# Side-chain changes in a minibinder against a Veillonella Asp23/Gls24 protein

The target is an Asp23/Gls24 family envelope stress response protein from Veillonella.

Target sequence: MSQDDKLNYGLDTATVDIADSVIIDVAIKPLSTIPGIHSLSPRLYDEIVDGITNAFGQKNLPGINVKHRKGFIEINVYIRCLYGYNVIDIAKQLQSEIKQTLKNTLDLDHVKVDVHIEGIIKE

Starting binder sequence: PPYPRSPLEMYEVYRALREAFEAGDDERFVEIVREAFKDHMSPEELEEFLAKIRRLLREVRARQ

This is the structural model for those sequences.
């Protein structure tokens, strides 16, 4: 995150700058608590190869990214869900929990969470 | 190619790999990959993948 991309996401300070990697670290936690989420979408195999190639210089987690928009931040999450669950309910619950966690931990209020359902897994 | 079984599992494996890479511990890096994939690949596919990983690590280290 550059100094020119200073966030205006409900932070009541002109000088606070929250790295995208910190936002992701906080946002990933609800993924472990919501029933019906199987996995993040990107294949771990490909992400390991890309990580080495880039000397692990990129701090973002595969399958979840932060985009800086005018007036808010956008969290994009790419998941696969378990068969037998209502995927729309999963998406709504994930959106709500990510927003709540970011507000509680980082005091970020202007967050849009987009959930991308990439597949259904029958185990 | 196989996947970890959960989002936390993928996250934890990736972080452990990044930490091993940053520490210069390529032996540990390779073992984390082996552990993550041993139940998701044939032994032949796994050894081929690990050979690829070792080559990539050598190439990246040579640039440093």
């Amino acid at each position: 995150m550059s100094q020119d991309d200073k966030l205006n996401y409900g932070l009541d300070t002109a000088t606070v700058d929250i790295a995208d990697s910190v936002i992701i670290d906080v946002a990933i936690k609800p993924l472990s608590t919501i029933p019906g989420i199987h996995s993040l979408s990107p294949r771990l195999y490909d992400e390991i190869v890309d990580g080495i190639t880039n000397a692990f210089g990129q701090k973002n987690l595969p399958g979840i990214n932060v985009k800086h928009r005018k007036g808010f931040i956008e969290i994009n999450v790419y998941i696969r869900c378990l068969y037998g669950y209502n995927v729309i309910d999963i998406a709504k619950q994930l959106q709500s929990e990510i927003k709540q966690t970011l507000k509680n931990t980082l005091d970020l209020d202007h967050v849009k969470v987009d959930v991308h359902i990439e597949g259904i897994i029958k185990e | 190619p196989p996947y970890p079984r959960s989002p936390l599992e993928m996250y934890e494996v990736y972080r452990a790999l990044r930490e091993a890479f940053e520490a210069g511990d390529d032996e540990r890096f390779v073992e984390i990959v082996r552990e993550a994939f041993k139940d998701h690949m044939s032994p032949e596919e796994l050894e081929e993948f690990l050979a690829k990983i070792r080559r990539l690590l050598r190439e990246v280290r040579a640039r440093q």

All structures and binding effects described here are computed predictions, not measurements.

1. With p.Leu56Trp, the binder underperforms the starting design by a wide margin in silico. Leu56, in its third helix, packs against target Val49 and Ile52, whereas the variant has no reliable pose. The indole may be too bulky for this aliphatic patch. The start remains the working design.

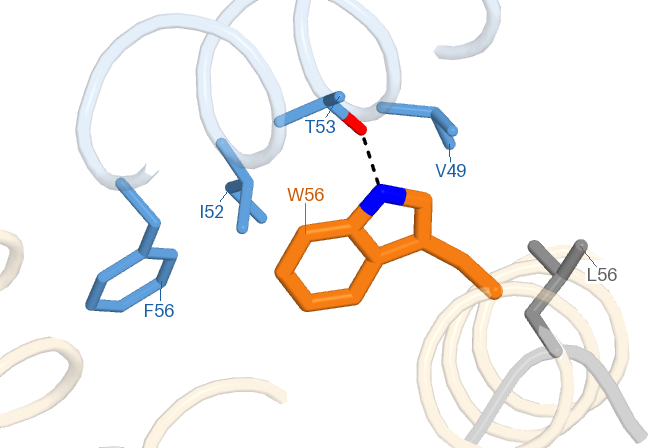
Close-up of p.Leu56Trp with target Val49, Ile52, Thr53 and Phe56, showing the old side chain in gray, the new in orange and target residues in blue. These views use one predicted model apiece and draw its polar contacts as dashes; the text follows the consensus of the predictions, so the two can differ.

2. The pair p.Tyr3Trp + p.Phe29His comes out behind in the prediction and is dropped. Tyr3, in the binder's opening loop, hydrogen-bonds to and rests on target Arg43, while Phe29, in its second helix, meets target Ile48, Ile52 and Phe56. The variant cannot be placed with confidence, and either change could be responsible.

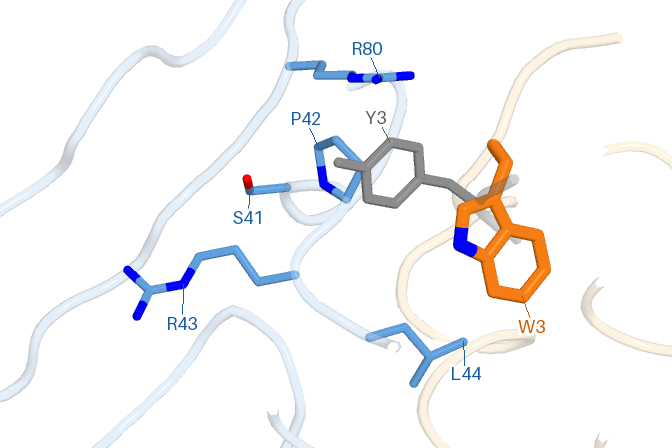
The p.Tyr3Trp site with target Pro42, Arg43, Leu44 and Arg80.

3. Combining p.Tyr11His + p.Phe29Ser makes little difference in silico, and the working design stands. Tyr11, in the binder's first helix, hydrogen-bonds to target Asp25 and touches Ile28 and Leu61. Neither His11 nor Ser29 keeps a steady hold on the target. New packing elsewhere, including binder Leu17 on target Phe56, may compensate.

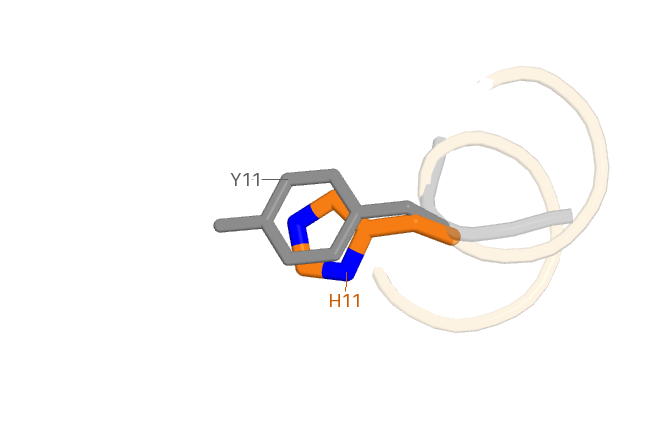
The p.Tyr11His site, with the old binder laid onto the new pose and no target residue near enough to draw.

4. The pair p.Met10Ala + p.Tyr14Trp outperforms the working design in silico and replaces it. In the first helix, Ala10 gives up methionine's contact with target Leu40 and only grazes Leu44. Trp14 retains tyrosine's partners, target Glu47, Phe56, Leu61 and Pro62, and also reaches Gly51. The broader ring may fill this site better, but the two changes share the credit.

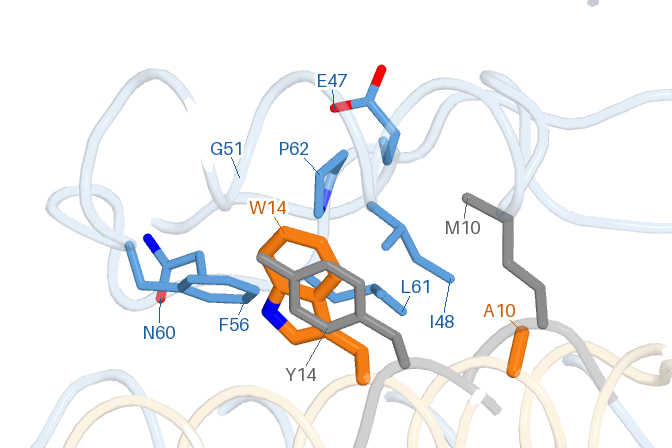
Close-up of p.Tyr14Trp and p.Met10Ala with target Glu47, Gly51, Phe56, Leu61 and Pro62.

5. Introducing p.Leu57Ala puts the binder behind in the prediction. Leu57, in the third helix, lies against target Ile52, which alanine scarcely reaches. A methyl group probably leaves this hydrophobic contact underfilled, and leucine stays.

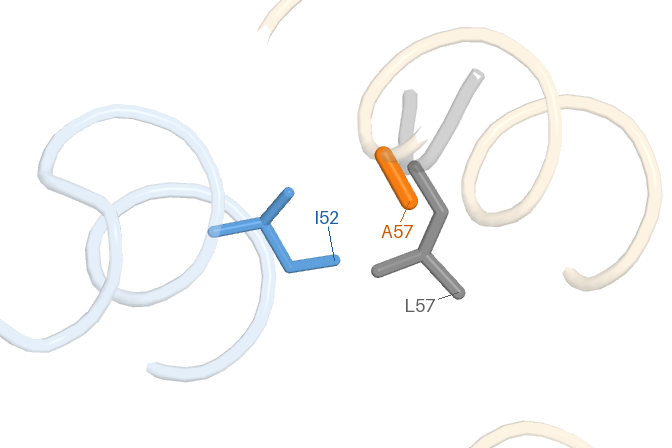
The p.Leu57Ala site with target Ile52.

6. With p.Pro43Glu, the prediction is essentially level. Neither side chain at this third-helix position makes a lasting target contact, so the added charge has no evident partner. The change is not kept.

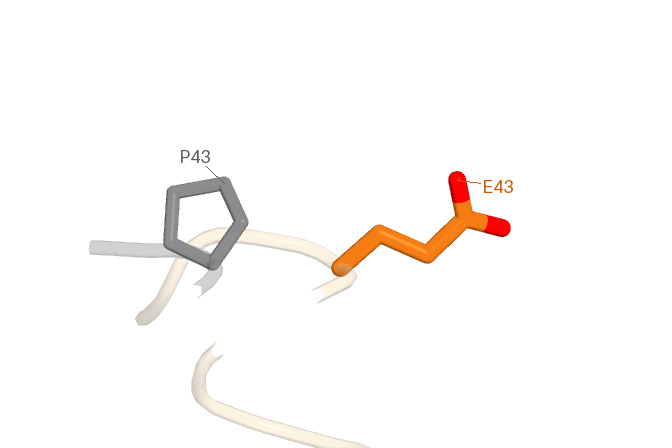
The p.Pro43Glu site, with no target residue near enough to draw.

7. The change p.Val60Arg roughly matches the working design in silico and is set aside. Val60, in the third helix, packs on target Ile52 and Ala55, and arginine retains only Ala55. Binder Phe21 now reaches Ile52, and binder Arg18 gains hydrogen bonds to the target backbone, possibly offsetting the loss.

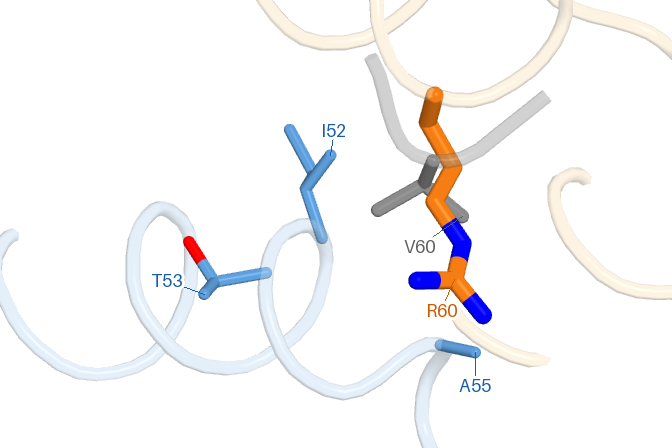
Close-up of p.Val60Arg with target Ile52, Thr53 and Ala55.

8. Together, p.Leu8Lys + p.Phe37Tyr come out far behind in the prediction and are discarded. Binder Leu8 makes a backbone hydrogen bond with target Ser32, and Phe37, in the second helix, sits against target Leu44, Tyr45 and Ile48. No dependable pose emerges for the variant. A hydroxyl in that nonpolar patch could be costly, as could the new charge at position 8.

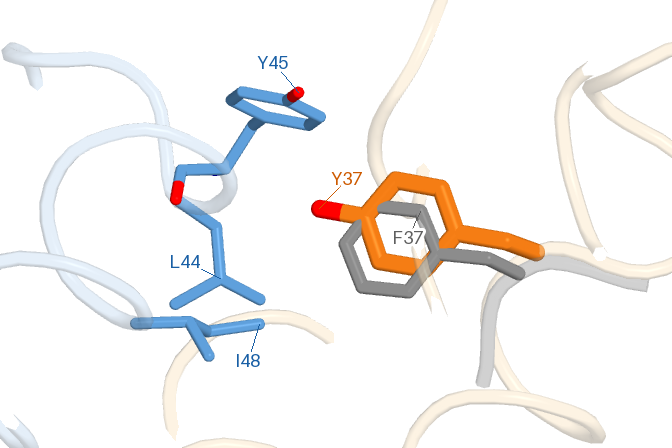
The p.Phe37Tyr site with target Leu44, Tyr45 and Ile48.

9. On its own, p.Trp14Val underperforms heavily in silico. The binder's tryptophan stretches from target Glu47 and Gly51 to Phe56, Leu61 and Pro62, while the valine variant has no confident placement. A short, branched side chain presumably cannot span this site, and Trp14 is retained.

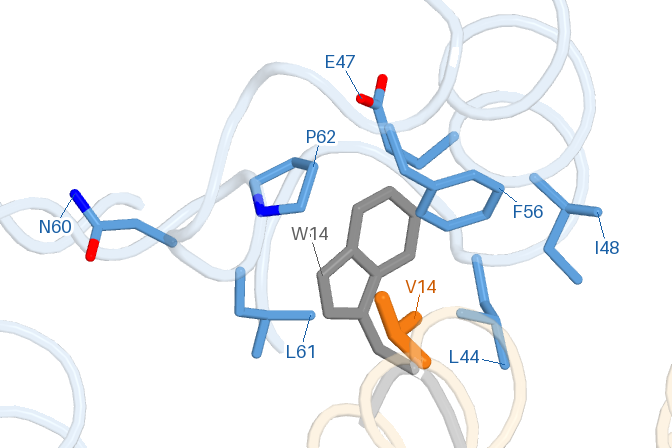
Close-up of p.Trp14Val, with the variant laid onto the earlier design's pose beside target Glu47, Phe56, Leu61 and Pro62.

10. With p.Arg5Phe, the binder comes out far ahead in the prediction and becomes the working design. Both side chains at this loop position pack on target Leu44, but a nonpolar ring plausibly suits leucine better than a flexible, charged chain does. Binder Tyr3 also gains target Ile121, while binder Leu8 loses its hydrogen bond to target Ser32. These shifts only partly explain so large a gain.

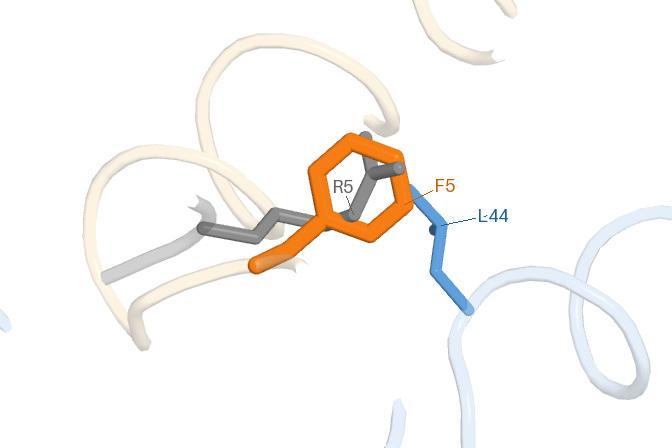
The p.Arg5Phe site with target Leu44.

11. The change p.Tyr11Phe sharply underperforms in silico and is not adopted. Phenylalanine still packs on target Asp25, Ile28 and Leu61, but loses Ile24 and the hydrogen bond to Asp25. The salt bridge from binder Glu22 to target Lys59 also disappears. The hydroxyl may matter in this design, although round 3 gives up the same hydrogen bond, in a different background, without a net penalty.

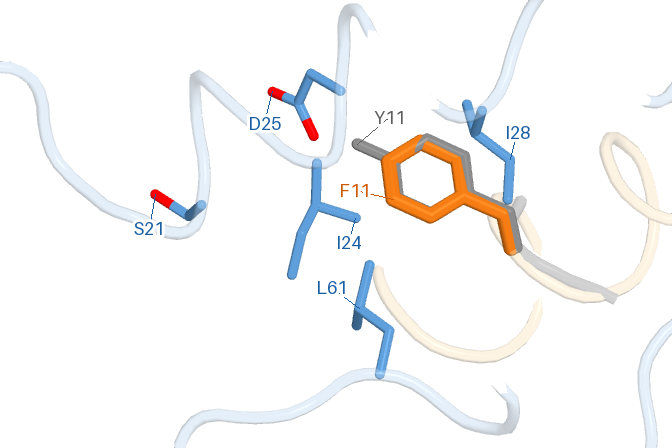
Close-up of p.Tyr11Phe with target Ile24, Asp25, Ile28 and Leu61.

12. The pair p.Trp14Met + p.Phe49Met falls well behind in the prediction and is dropped. Met14 keeps target Glu47 and Phe56 but trades Leu61 and Pro62 for Leu44 and Ile48. Met49, in the third helix, touches target Tyr45 as phenylalanine does. Losing the indole is a likely cause, given round 9, but the effects are not separated.

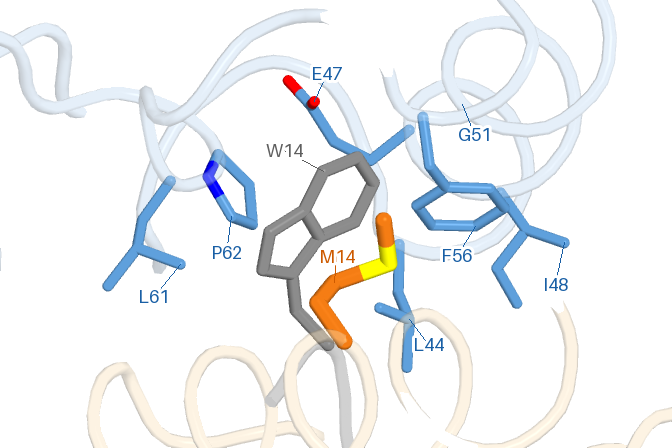
The p.Trp14Met site with target Leu44, Glu47, Ile48, Phe56, Leu61 and Pro62.

13. Substituting p.Trp14Leu alone leaves the binder far behind in the prediction. Leucine contacts target Leu44, Glu47, Ile48 and Pro62 but releases Phe56 and Leu61, and the binder's opening loop shifts its contacts. Hydrophobicity without the ring's breadth appears insufficient, so tryptophan stays.

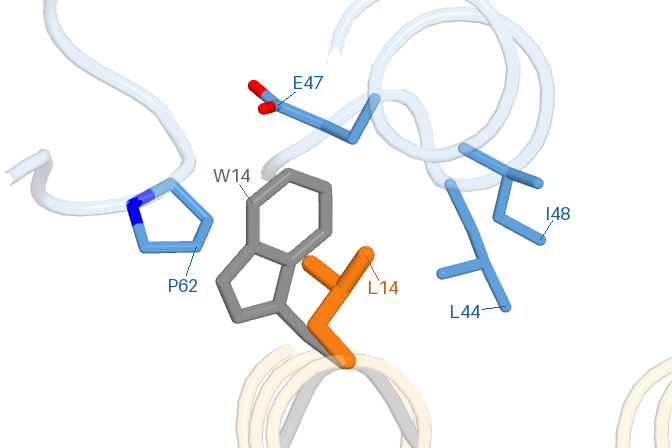
Close-up of p.Trp14Leu, with the old binder laid onto the new pose beside target Leu44, Glu47, Ile48 and Pro62.

14. Combined, p.Pro7Ala + p.Trp14Tyr underperform greatly in silico and are not carried forward. Pro7, early in the first helix, packs on target Leu31, Ser39 and Leu40, of which alanine keeps only Leu31. Tyr14 holds tryptophan's partners, adds target Leu44 and hydrogen-bonds to the backbone of Asn60. With position 14 still well engaged, the lost proline packing is a reasonable suspect, though the smaller ring may contribute.

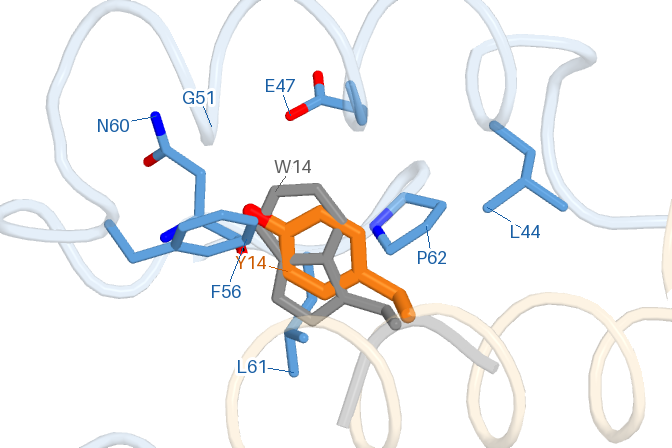
The p.Trp14Tyr site with target Leu44, Glu47, Phe56, Asn60, Leu61 and Pro62.

15. With p.Leu8Met, the binder comes out ahead in the prediction, giving a new working design. Leu8, in the first helix, rests on target Ser32, whereas methionine packs on Ile28, probably a better partner for a flexible nonpolar chain. Binder Arg18 also gains hydrogen bonds to the backbone of target Phe56 and Gln58, though these appear in round 7 too, without a net benefit.

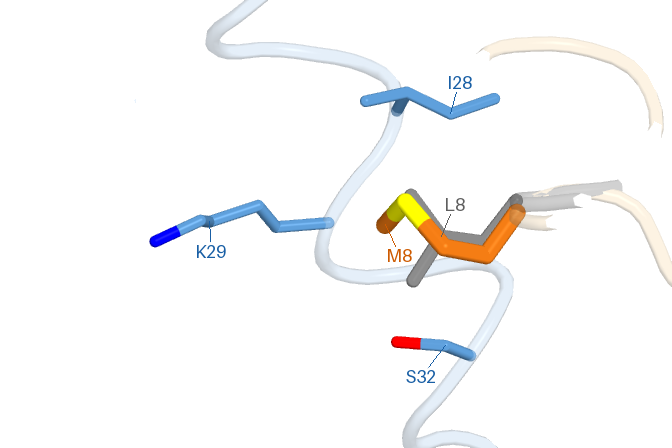
Close-up of p.Leu8Met with target Ile28, Lys29 and Ser32.

16. The change p.Leu57Tyr underperforms by a large margin in silico, and leucine is kept. Despite its size, tyrosine makes only glancing contact with target Ile52, and binder Arg18 exchanges its backbone partners, target Phe56 and Gln58, for Lys59. Since alanine also fares worse here, the position seems to call for leucine's particular size and shape.

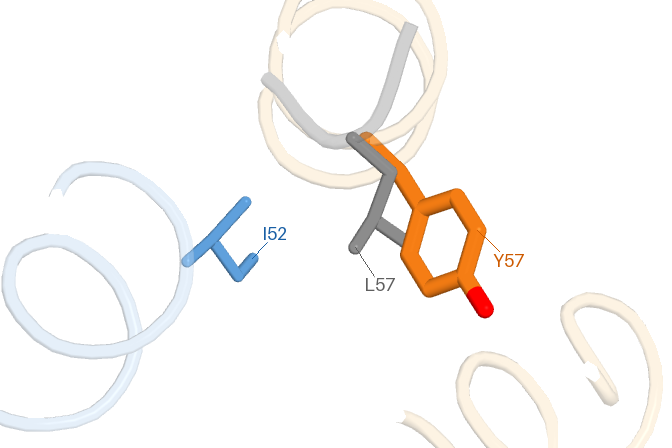
The p.Leu57Tyr site with target Ile52.

The best design overall is that of round 15, carrying p.Arg5Phe + p.Leu8Met + p.Met10Ala + p.Tyr14Trp. It comes out far ahead of the start in the prediction, with a confidently modelled interface.

Final binder sequence: PPYPFSPMEAYEVWRALREAFEAGDDERFVEIVREAFKDHMSPEELEEFLAKIRRLLREVRARQ

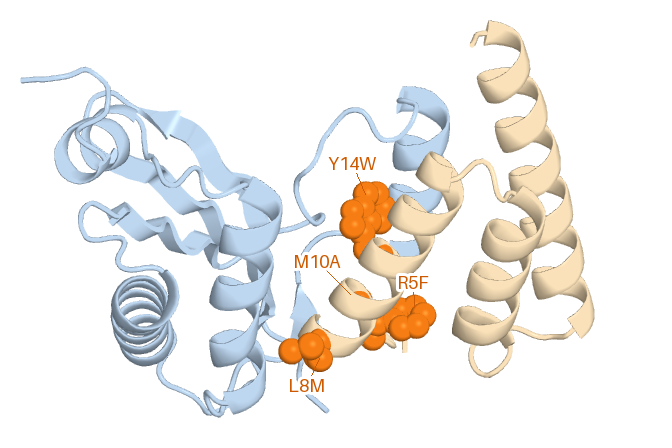
The whole final complex, with the target in pale blue, the binder in pale orange and side chains that differ from the start as orange spheres.

For this target, the predictions favor a largely hydrophobic face with closely fitted side chains. Binder position 14 does best with tryptophan, spanning target Glu47, Phe56, Leu61 and Pro62. Phenylalanine is favored at position 5 against target Leu44, methionine at 8 against Ile28, and leucine at 56 and 57 against the Val49 and Ile52 patch. Binder Pro7 and Phe37 also carry nonpolar contacts and look worth preserving, though each is changed only in a pair.

Among polar contacts, tyrosine is preferred over phenylalanine at binder position 11, beside target Asp25. The final model also has salt bridges from binder Arg15 to target Asp25 and from binder Glu22 to target Lys59, neither tested directly. Binder positions 43 and 60 each tolerate a charged residue without gain. The predictions disfavor aliphatic side chains at position 14, tryptophan at 56, and either alanine or tyrosine at 57.